Designing a minibinder against a Micromonosporaceae response regulatory domain-containing protein

The target is a response regulatory domain-containing protein from Micromonosporaceae.

Target sequence: MPVMLIAEDDEDIALVLTRVFKRAGMTVLRAADGVAALELLAENRPDVIVTDLGMPRMDGWELIAAVRADPEVARTPIVILSGHLRPGDPRAGSAQCCAILLKPCPNDQLLATVQELLEIGPHDHDSSDSRCPAEMPVSV

Starting binder sequence: RKRSLLSFAKKFFSFFAKRGGDEVFEKLAKMKDLEEMIEFAEEYFEENGDDDFFDDFLFYLLQFQ

Modelled complex:
Amino acid sequence: MPVMLIAEDDEDIALVLTRVFKRAGMTVLRAADGVAALELLAENRPDVIVTDLGMPRMDGWELIAAVRADPEVARTPIVILSGHLRPGDPRAGSAQCCAILLKPCPNDQLLATVQELLEIGPHDHDSSDSRCPAEMPVSV
Amino acid sequence: RKRSLLSFAKKFFSFFAKRGGDEVFEKLAKMKDLEEMIEFAEEYFEENGDDDFFDDFLFYLLQFQ
């Protein structure tokens, strides 16, 4: 059974996301910010991470950088799910995430993206070996 | 105008559960917790053979802004 880590500071959104992914057959770990997410990663090995960008203490960009810098979890697939990413944000071009999904995001697109990443499994974010779903279009 | 997700969830659920009786209405009125609301909605739609409506319910909650 796949394990997902959700980094989301809004308790209500995290609750709804948790139910969506549990109904899809996943075990869900929830962190309220990037610091809590790294604490969970110290003791768990999730198969995929879904993170918001705006979070207290450690935002989603900082979380991604920290994950990619830690050899134990560096290859973990990461999806950004955010309502506030501006077109052309330079951090999006240099982010080492697998996919960026903007709210509103259809549930079928969210689930399909996550399921594809679970099938790919751990991987690097250079383009030397295979295409990463990080090139997937931003949802409208 | 901002609304709480719990308030939105109750209103949206009531739309789909129009066939519920006074008992459903009374339970909705007493709920103060989104997790309780979601669990109730899941049980309701499963018991009424409407699992697809519960997935739609969750989808619309994620669109709340």
């Amino acid at each position: 059974m796949p394990v997902m880590l959700i980094a989301e500071d809004d308790e209500d959104i995290a609750l709804v996301l948790t139910r969506v992914f549990k109904r899809a057959g996943m075990t869900v770990l929830r962190a309220a910010d990037g610091v809590a997410a790294l604490e969970l990663l110290a003791e768990n090995r999730p198969d995929v991470i879904v993170t918001d960008l705006g979070m207290p203490r450690m935002d989603g960009w900082e979380l991604i950088a920290a994950v990619r810098a830690d050899p134990e979890v560096a290859r973990t697939p990461i999806v950004i799910l955010s309502g506030h990413l501006r077109p052309g944000d330079p951090r999006a071009g240099s982010a080492q995430c697998c996919a960026i999904l903007l709210k509103p995001c259809p549930n079928d697109q969210l689930l399909a993206t996550v399921q594809e990443l679970l099938e790919i499994g751990p991987h690097d974010h250079d383009s030397s070996d295979s295409r990463c779903p990080a090139e997937m279009p931003v949802s409208v | 105008r901002k609304r709480s997700l719990l308030s939105f969830a109750k209103k949206f659920f009531s739309f789909f559960a129009k066939r519920g009786g006074d008992e459903v209405f009374e339970k909705l009125a007493k709920m103060k917790d989104l997790e309780e609301m979601i669990e109730f909605a899941e049980e309701y739609f499963e018991e009424n053979g409407d699992d697809d409506f519960f997935d739609d319910f969750l989808f619309y909650l994620l669109q709340f802004q």

All structures and outcomes here come from computation rather than experiment.

I need a binder at least as good as the starting design. Does mutating its Leu34 to Gln, Glu39 to Gln and Phe59 to Tyr clear that bar?

Result: No, it is predicted to fall far short. Originally, Leu34 rests against the target's Asp12 and Leu15, Glu39 pairs with target Arg19, and Phe59 lies along target Cys105, Pro106 and Asn107. The variant cannot be placed reliably on the target, and no single mutation can be blamed.

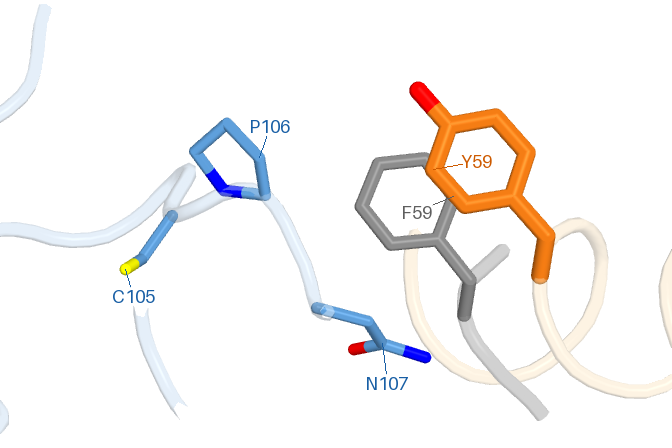
Binder Phe59 to Tyr, overlaid on the earlier pose, with the old side chain gray, the new one orange, and target Cys105, Pro106 and Asn107 blue. In every panel, a dashed line is a polar contact in that particular model; the description keeps to bonds found in a majority of the models.

Is Phe45 to Tyr expected to increase the binder's affinity for the target?

Result: No, a decrease is expected. Neither side chain keeps steady contact with the target. Elsewhere, binder Asp51 gains a salt bridge to target Arg23 and binder Gln65 meets target Ile13, so the contacts do not explain the decline.

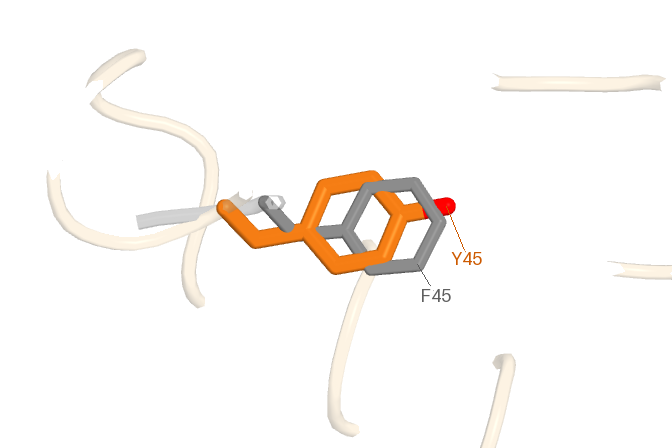
Binder Phe45 to Tyr, with no target residue close enough to draw.

Could Leu61 to Phe strengthen the binder's hold on the target?

Result: No, predicted binding drops sharply. Leu61 sits against the target's Val16, whereas the variant has no dependable binding pose. The larger, rigid ring may fit poorly there.

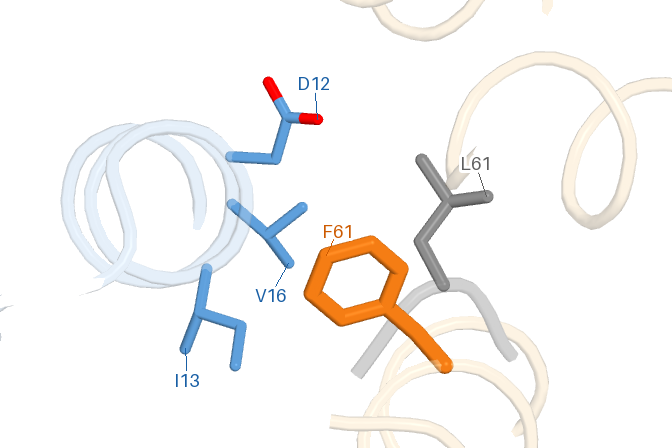
Binder Leu61 to Phe, with target Asp12, Ile13 and Val16.

Is a binder with Ile38 to Leu at least as good as the running best?

Result: Yes, it is predicted to roughly match it, though the starting design remains the running best. The side chain keeps touching target Leu15 and trades target Arg19 for Val16, suggesting that either hydrophobic isomer suits this patch.

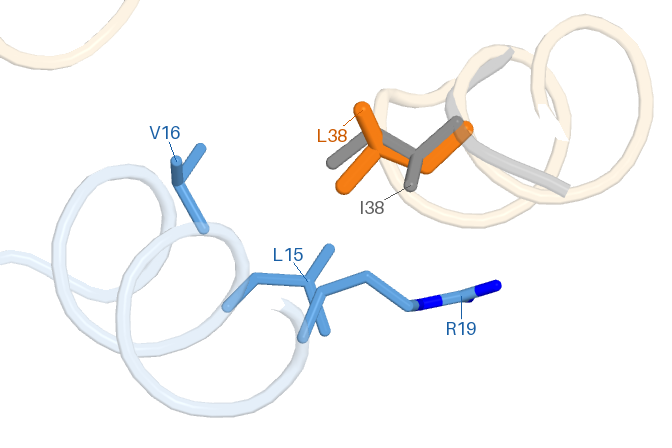
Binder Ile38 to Leu, with target Leu15, Val16 and Arg19.

Are Lys18 to Glu, Gly21 to Arg and Ile38 to Leu together expected to increase the binder's affinity?

Result: Yes, an increase is expected, and all three carry forward. Binder positions 18 and 21 make no lasting target contact before or after, and Leu38 touches target Leu15 and Arg19 as Ile did. The binder's Leu5 gains packing with target Ile13 and its Glu42 with target Arg23, while its Leu34 loses target Leu15. Since Ile38 to Leu alone changes little, the gain probably depends on the other mutations or on the combination.

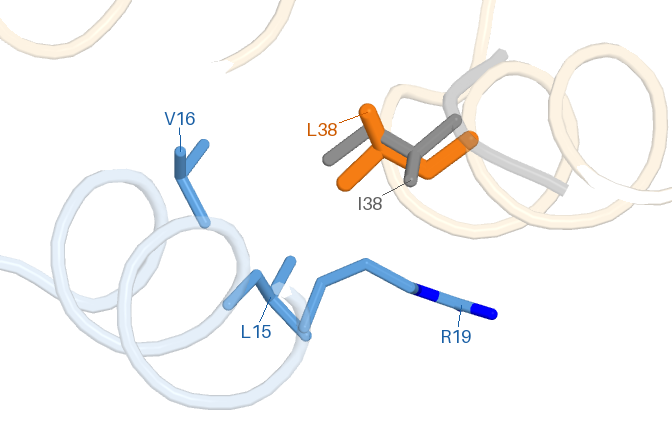
Binder Ile38 to Leu, beside target Leu15, Val16 and Arg19.

Could Glu42 to Asp, Leu61 to Phe and Leu62 to Asn in the binder boost binding?

Result: No, much weaker binding is predicted, with no trustworthy pose. In the running best, Glu42 forms salt bridges with target Arg19 and Arg23, both leucines touch target Val16, and Leu62 also reaches target Leu17. A bulky ring and a polar amide plausibly disrupt this hydrophobic patch.

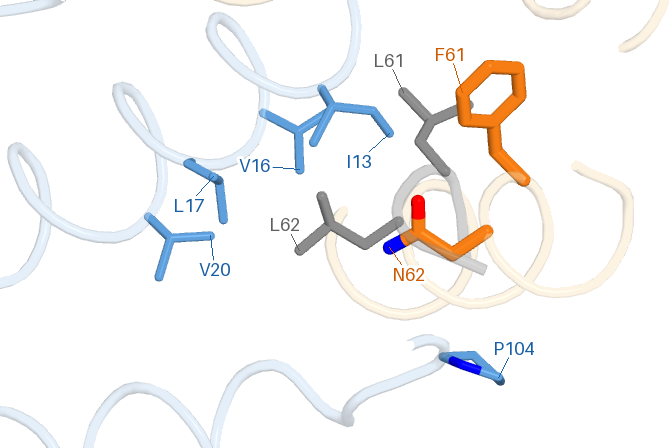
Binder Leu62 to Asn and Leu61 to Phe, with target Ile13, Val16, Leu17, Val20 and Pro104.

Does a binder with Glu39 to Asp, Glu42 to Asp and Phe59 to Asp measure up to the running best?

Result: Yes, it is predicted to surpass it, and becomes the running best. Glu39 only grazes target Arg19 in the preceding design, whereas Asp39 forms a salt bridge with it. Asp42 retains the bridges to target Arg19 and Arg23. Where Phe59 leans on target Pro106 and Asn107, Asp59 hydrogen bonds to that asparagine's backbone and side chain.

Elsewhere, binder Leu5 gains a backbone hydrogen bond to target Asp12, and binder Leu34 and Leu38 pick up target Leu15 and Val16 respectively, though binder Glu46 loses its bridge to target Arg23. Short acidic side chains seem to suit these polar partners, but their contributions cannot be separated.

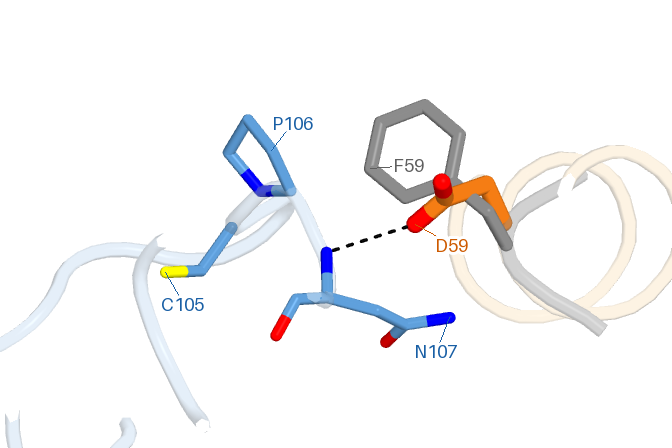
Binder Phe59 to Asp, with target Cys105, Pro106 and Asn107.

Is Gln65 to Val expected to raise the binder's affinity?

Result: No, a large decrease is expected. Gln65 touches target Ile13 and Lys103 and hydrogen bonds to the lysine. Val, whose side chain cannot hydrogen bond, keeps only Ile13. That loss may matter, as may others: binder Leu5's hydrogen bond to target Asp12, and the packing of binder Leu38 and Asp42 against target Val16 and Arg19 respectively.

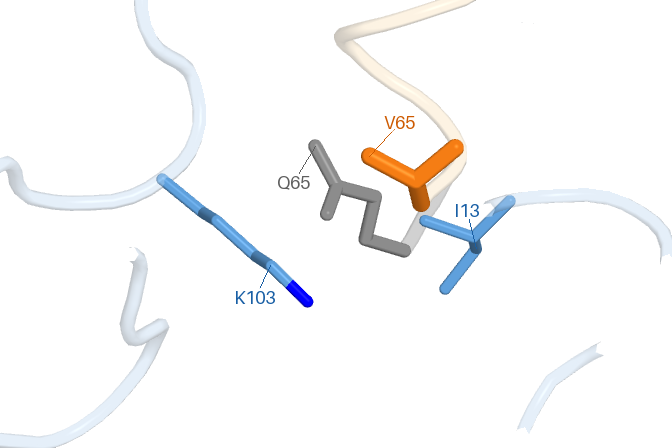
Binder Gln65 to Val, with target Ile13 and Lys103.

Could combining Phe45 to Tyr, Leu61 to Phe and Gln65 to Val tighten the binder's hold?

Result: No, modelled binding is far weaker, and no reliable pose emerges. Phe45 has no steady target contact, but the other mutations alter the packing against target Val16 and remove the amide that bonds to target Lys103. Each is unfavorable when tried alone, so all may contribute.

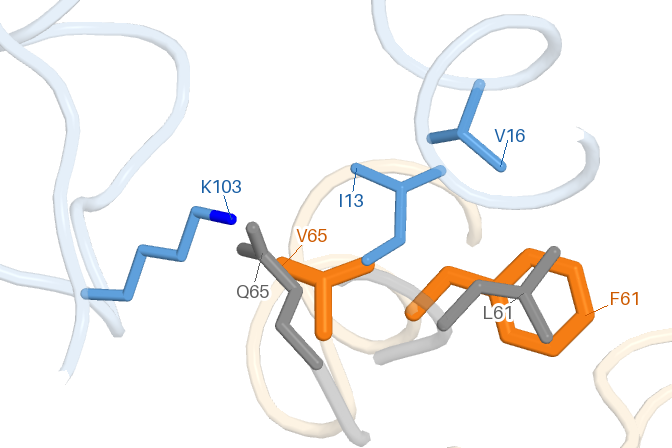
Binder Gln65 to Val and Leu61 to Phe, with target Ile13, Val16 and Lys103.

I need to at least match the running best. Does a binder with Arg1 to Ser, Glu47 to Lys and Leu61 to Phe qualify?

Result: No, it is predicted to miss by a wide margin. Binder positions 1 and 47 have no stable target contact in either form, and Phe61 touches target Val16 as Leu does. These contacts leave the drop unexplained, although its earlier solo result makes Phe61 a suspect.

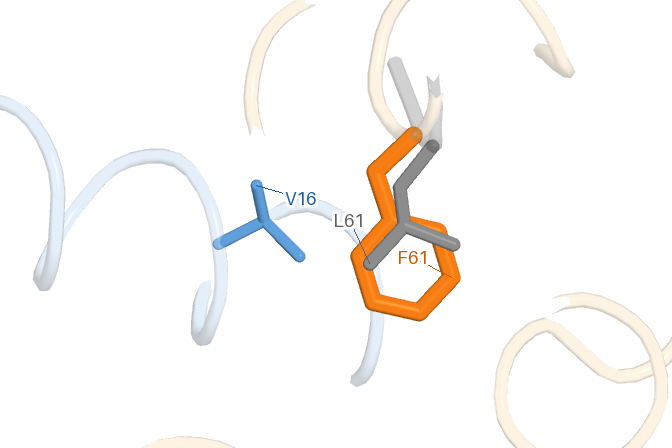
Binder Leu61 to Phe, with target Val16.

Should Leu34 to Lys, Asp39 to Glu and Asp42 to Ser increase the binder's affinity?

Result: No, a steep decrease is expected. Lys34 keeps the leucine's contact with target Leu15 and forms salt bridges with target Glu11 and Asp12. However, Glu39 hardly reaches target Arg19, which Asp39 bridges, and Ser42 replaces the bridges to target Arg19 and Arg23 with a hydrogen bond to Arg23. The binder shifts, bringing its Ser4 to target Glu11 and its Phe8 to target Asp12 and Leu15, while its Leu5 leaves target Asp12 and Ile13. The new contacts apparently fail to offset the losses.

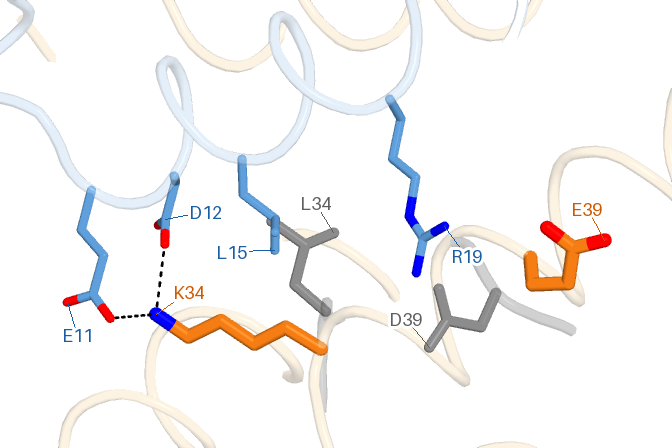
Binder Leu34 to Lys and Asp39 to Glu, with target Glu11, Asp12, Leu15 and Arg19.

Could Leu61 to Phe alone boost binding in the present running best?

Result: No, it is predicted to reduce binding greatly. The contact with target Val16 disappears, and the ring finds no steady replacement. Binder Leu5 and Leu62 lose target Ile13, and Leu5 loses its hydrogen bond to target Asp12, suggesting a disturbance beyond the mutated site.

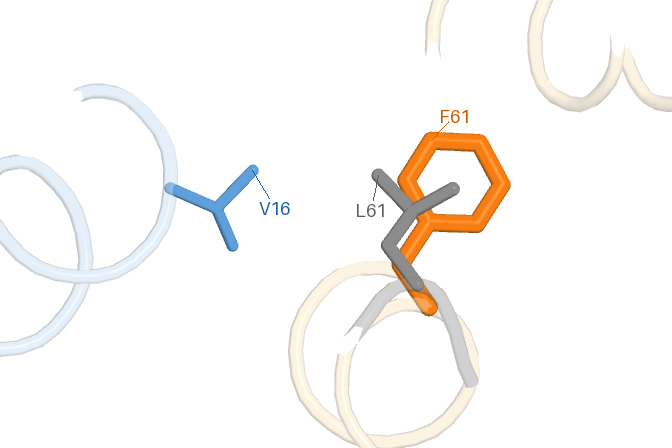
Binder Leu61 to Phe, shown with target Val16.

Does a binder with Asp51 to Gly clear the bar set by the running best?

Result: Yes, it is predicted to exceed it, and the mutation is kept. Asp51's salt bridge to target Arg23 gives way to a hydrogen bond from the glycine backbone, and binder Glu46 regains its bridge to that arginine. Removing the side chain may let the arginine settle more favorably among its remaining partners.

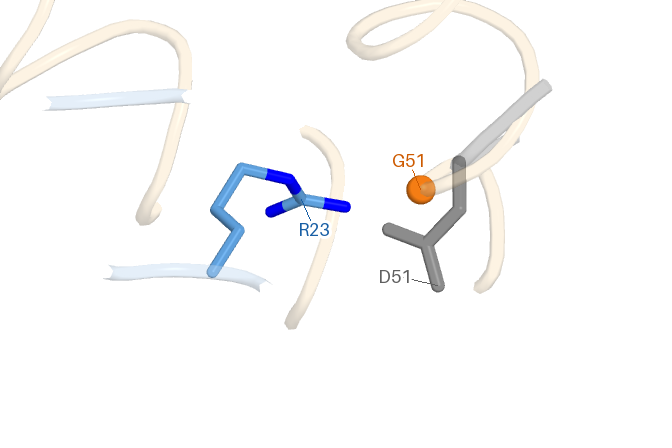
Binder Asp51 to Gly, with target Arg23.

Is higher affinity expected from mutating the binder's Phe45 to Tyr, Phe57 to Trp and Leu61 to Phe?

Result: No, much lower affinity is expected, and the variant's placement is uncertain. Of the original residues, only Leu61 steadily touches the target, at Val16. Phe61 could account for the drop, but the effect of Trp57 is not isolated.

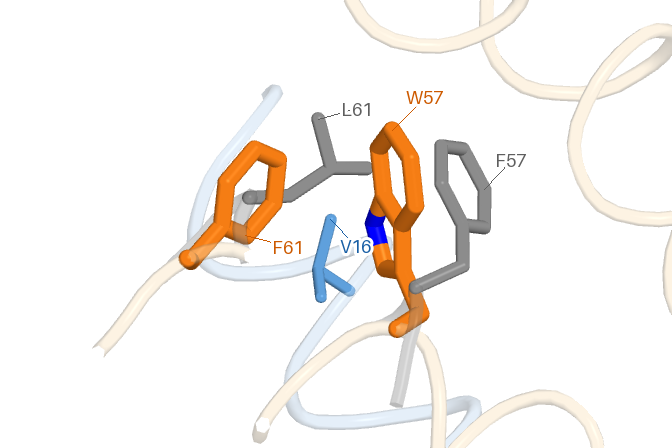
Binder Leu61 to Phe and Phe57 to Trp, overlaid on the earlier pose, with target Val16.

With Gly51 in the binder, could Leu61 to Phe by itself improve binding?

Result: No, computed binding falls steeply. The ring retains the leucine's contact with target Val16, but binder Leu5 loses its hold on target Asp12 and Ile13. The extra bulk may be accommodated at the expense of neighboring contacts.

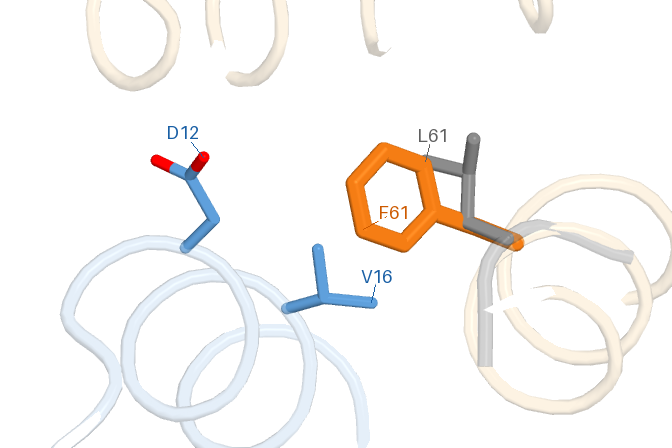
Binder Leu61 to Phe, with target Asp12 and Val16.

Does the binder variant Leu34 to Tyr at least equal the running best?

Result: No, it is predicted to be far worse. Leu34 touches target Asp12 and Leu15, while Tyr keeps only Leu15. The binder moves: its Phe8 and Lys11 engage target Asp12 and its Leu38 meets target Arg19, but its Leu5 comes away from target Asp12 and Ile13. The ring may be too large for the original arrangement.

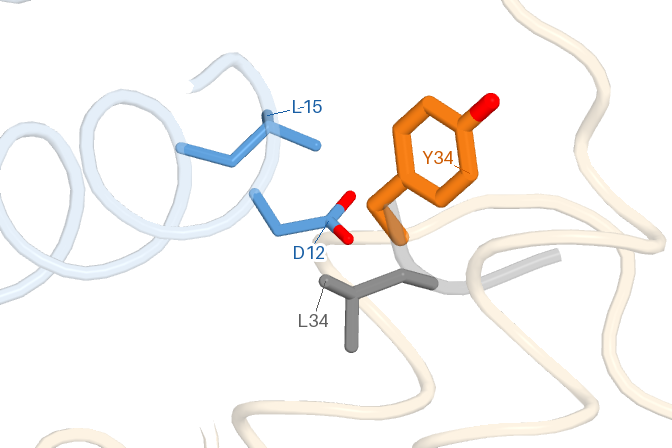
Binder Leu34 to Tyr, with target Asp12 and Leu15.

The best design overall carries Lys18 to Glu, Gly21 to Arg, Ile38 to Leu, Glu39 to Asp, Glu42 to Asp, Asp51 to Gly and Phe59 to Asp. It is predicted to bind far better than the start, and its interface is modelled with confidence.

Final binder sequence: RKRSLLSFAKKFFSFFAERGRDEVFEKLAKMKDLEEMLDFADEYFEENGDGDFFDDFLDYLLQFQ

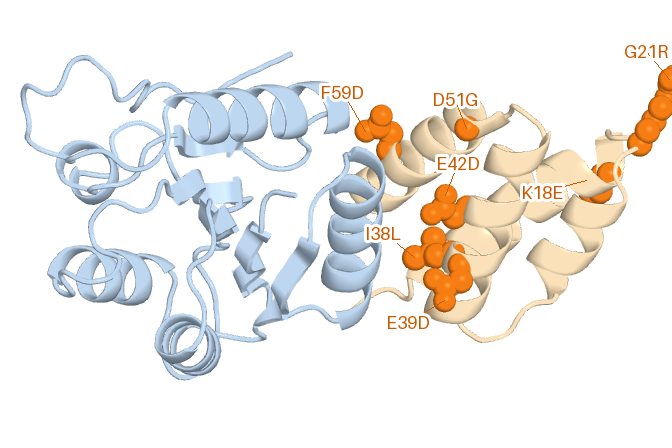
The final complex, with the target pale blue, the binder pale orange and side chains that differ from the start as orange spheres.

Against the target's helical patch of Ile13, Leu15, Val16, Leu17 and Val20, the predictions favor aliphatic side chains, supplied by binder leucines 5, 34, 38, 58, 61 and 62. Ile serves about as well at 38. Around target Arg19 and Arg23, they favor a largely acidic surface of binder Asp39, Asp42, Glu46 and Asp55, joined by the Gly51 backbone and the Phe54 ring. At the target's Asn107 and Lys103, the favored design offers polar partners, Asp59 and Gln65 respectively.

The predictions argue against Phe at binder position 61, Tyr at 34 or 45, and Val at 65, each unfavorable alone. Gln or Lys at 34, Ser at 42 and Asn at 62 are also suspect, though tested only in combinations. Several of the poor variants loosen binder Leu5 from target Asp12 and Ile13, so the predictions appear to favor preserving that anchor over gaining contacts in a shifted pose.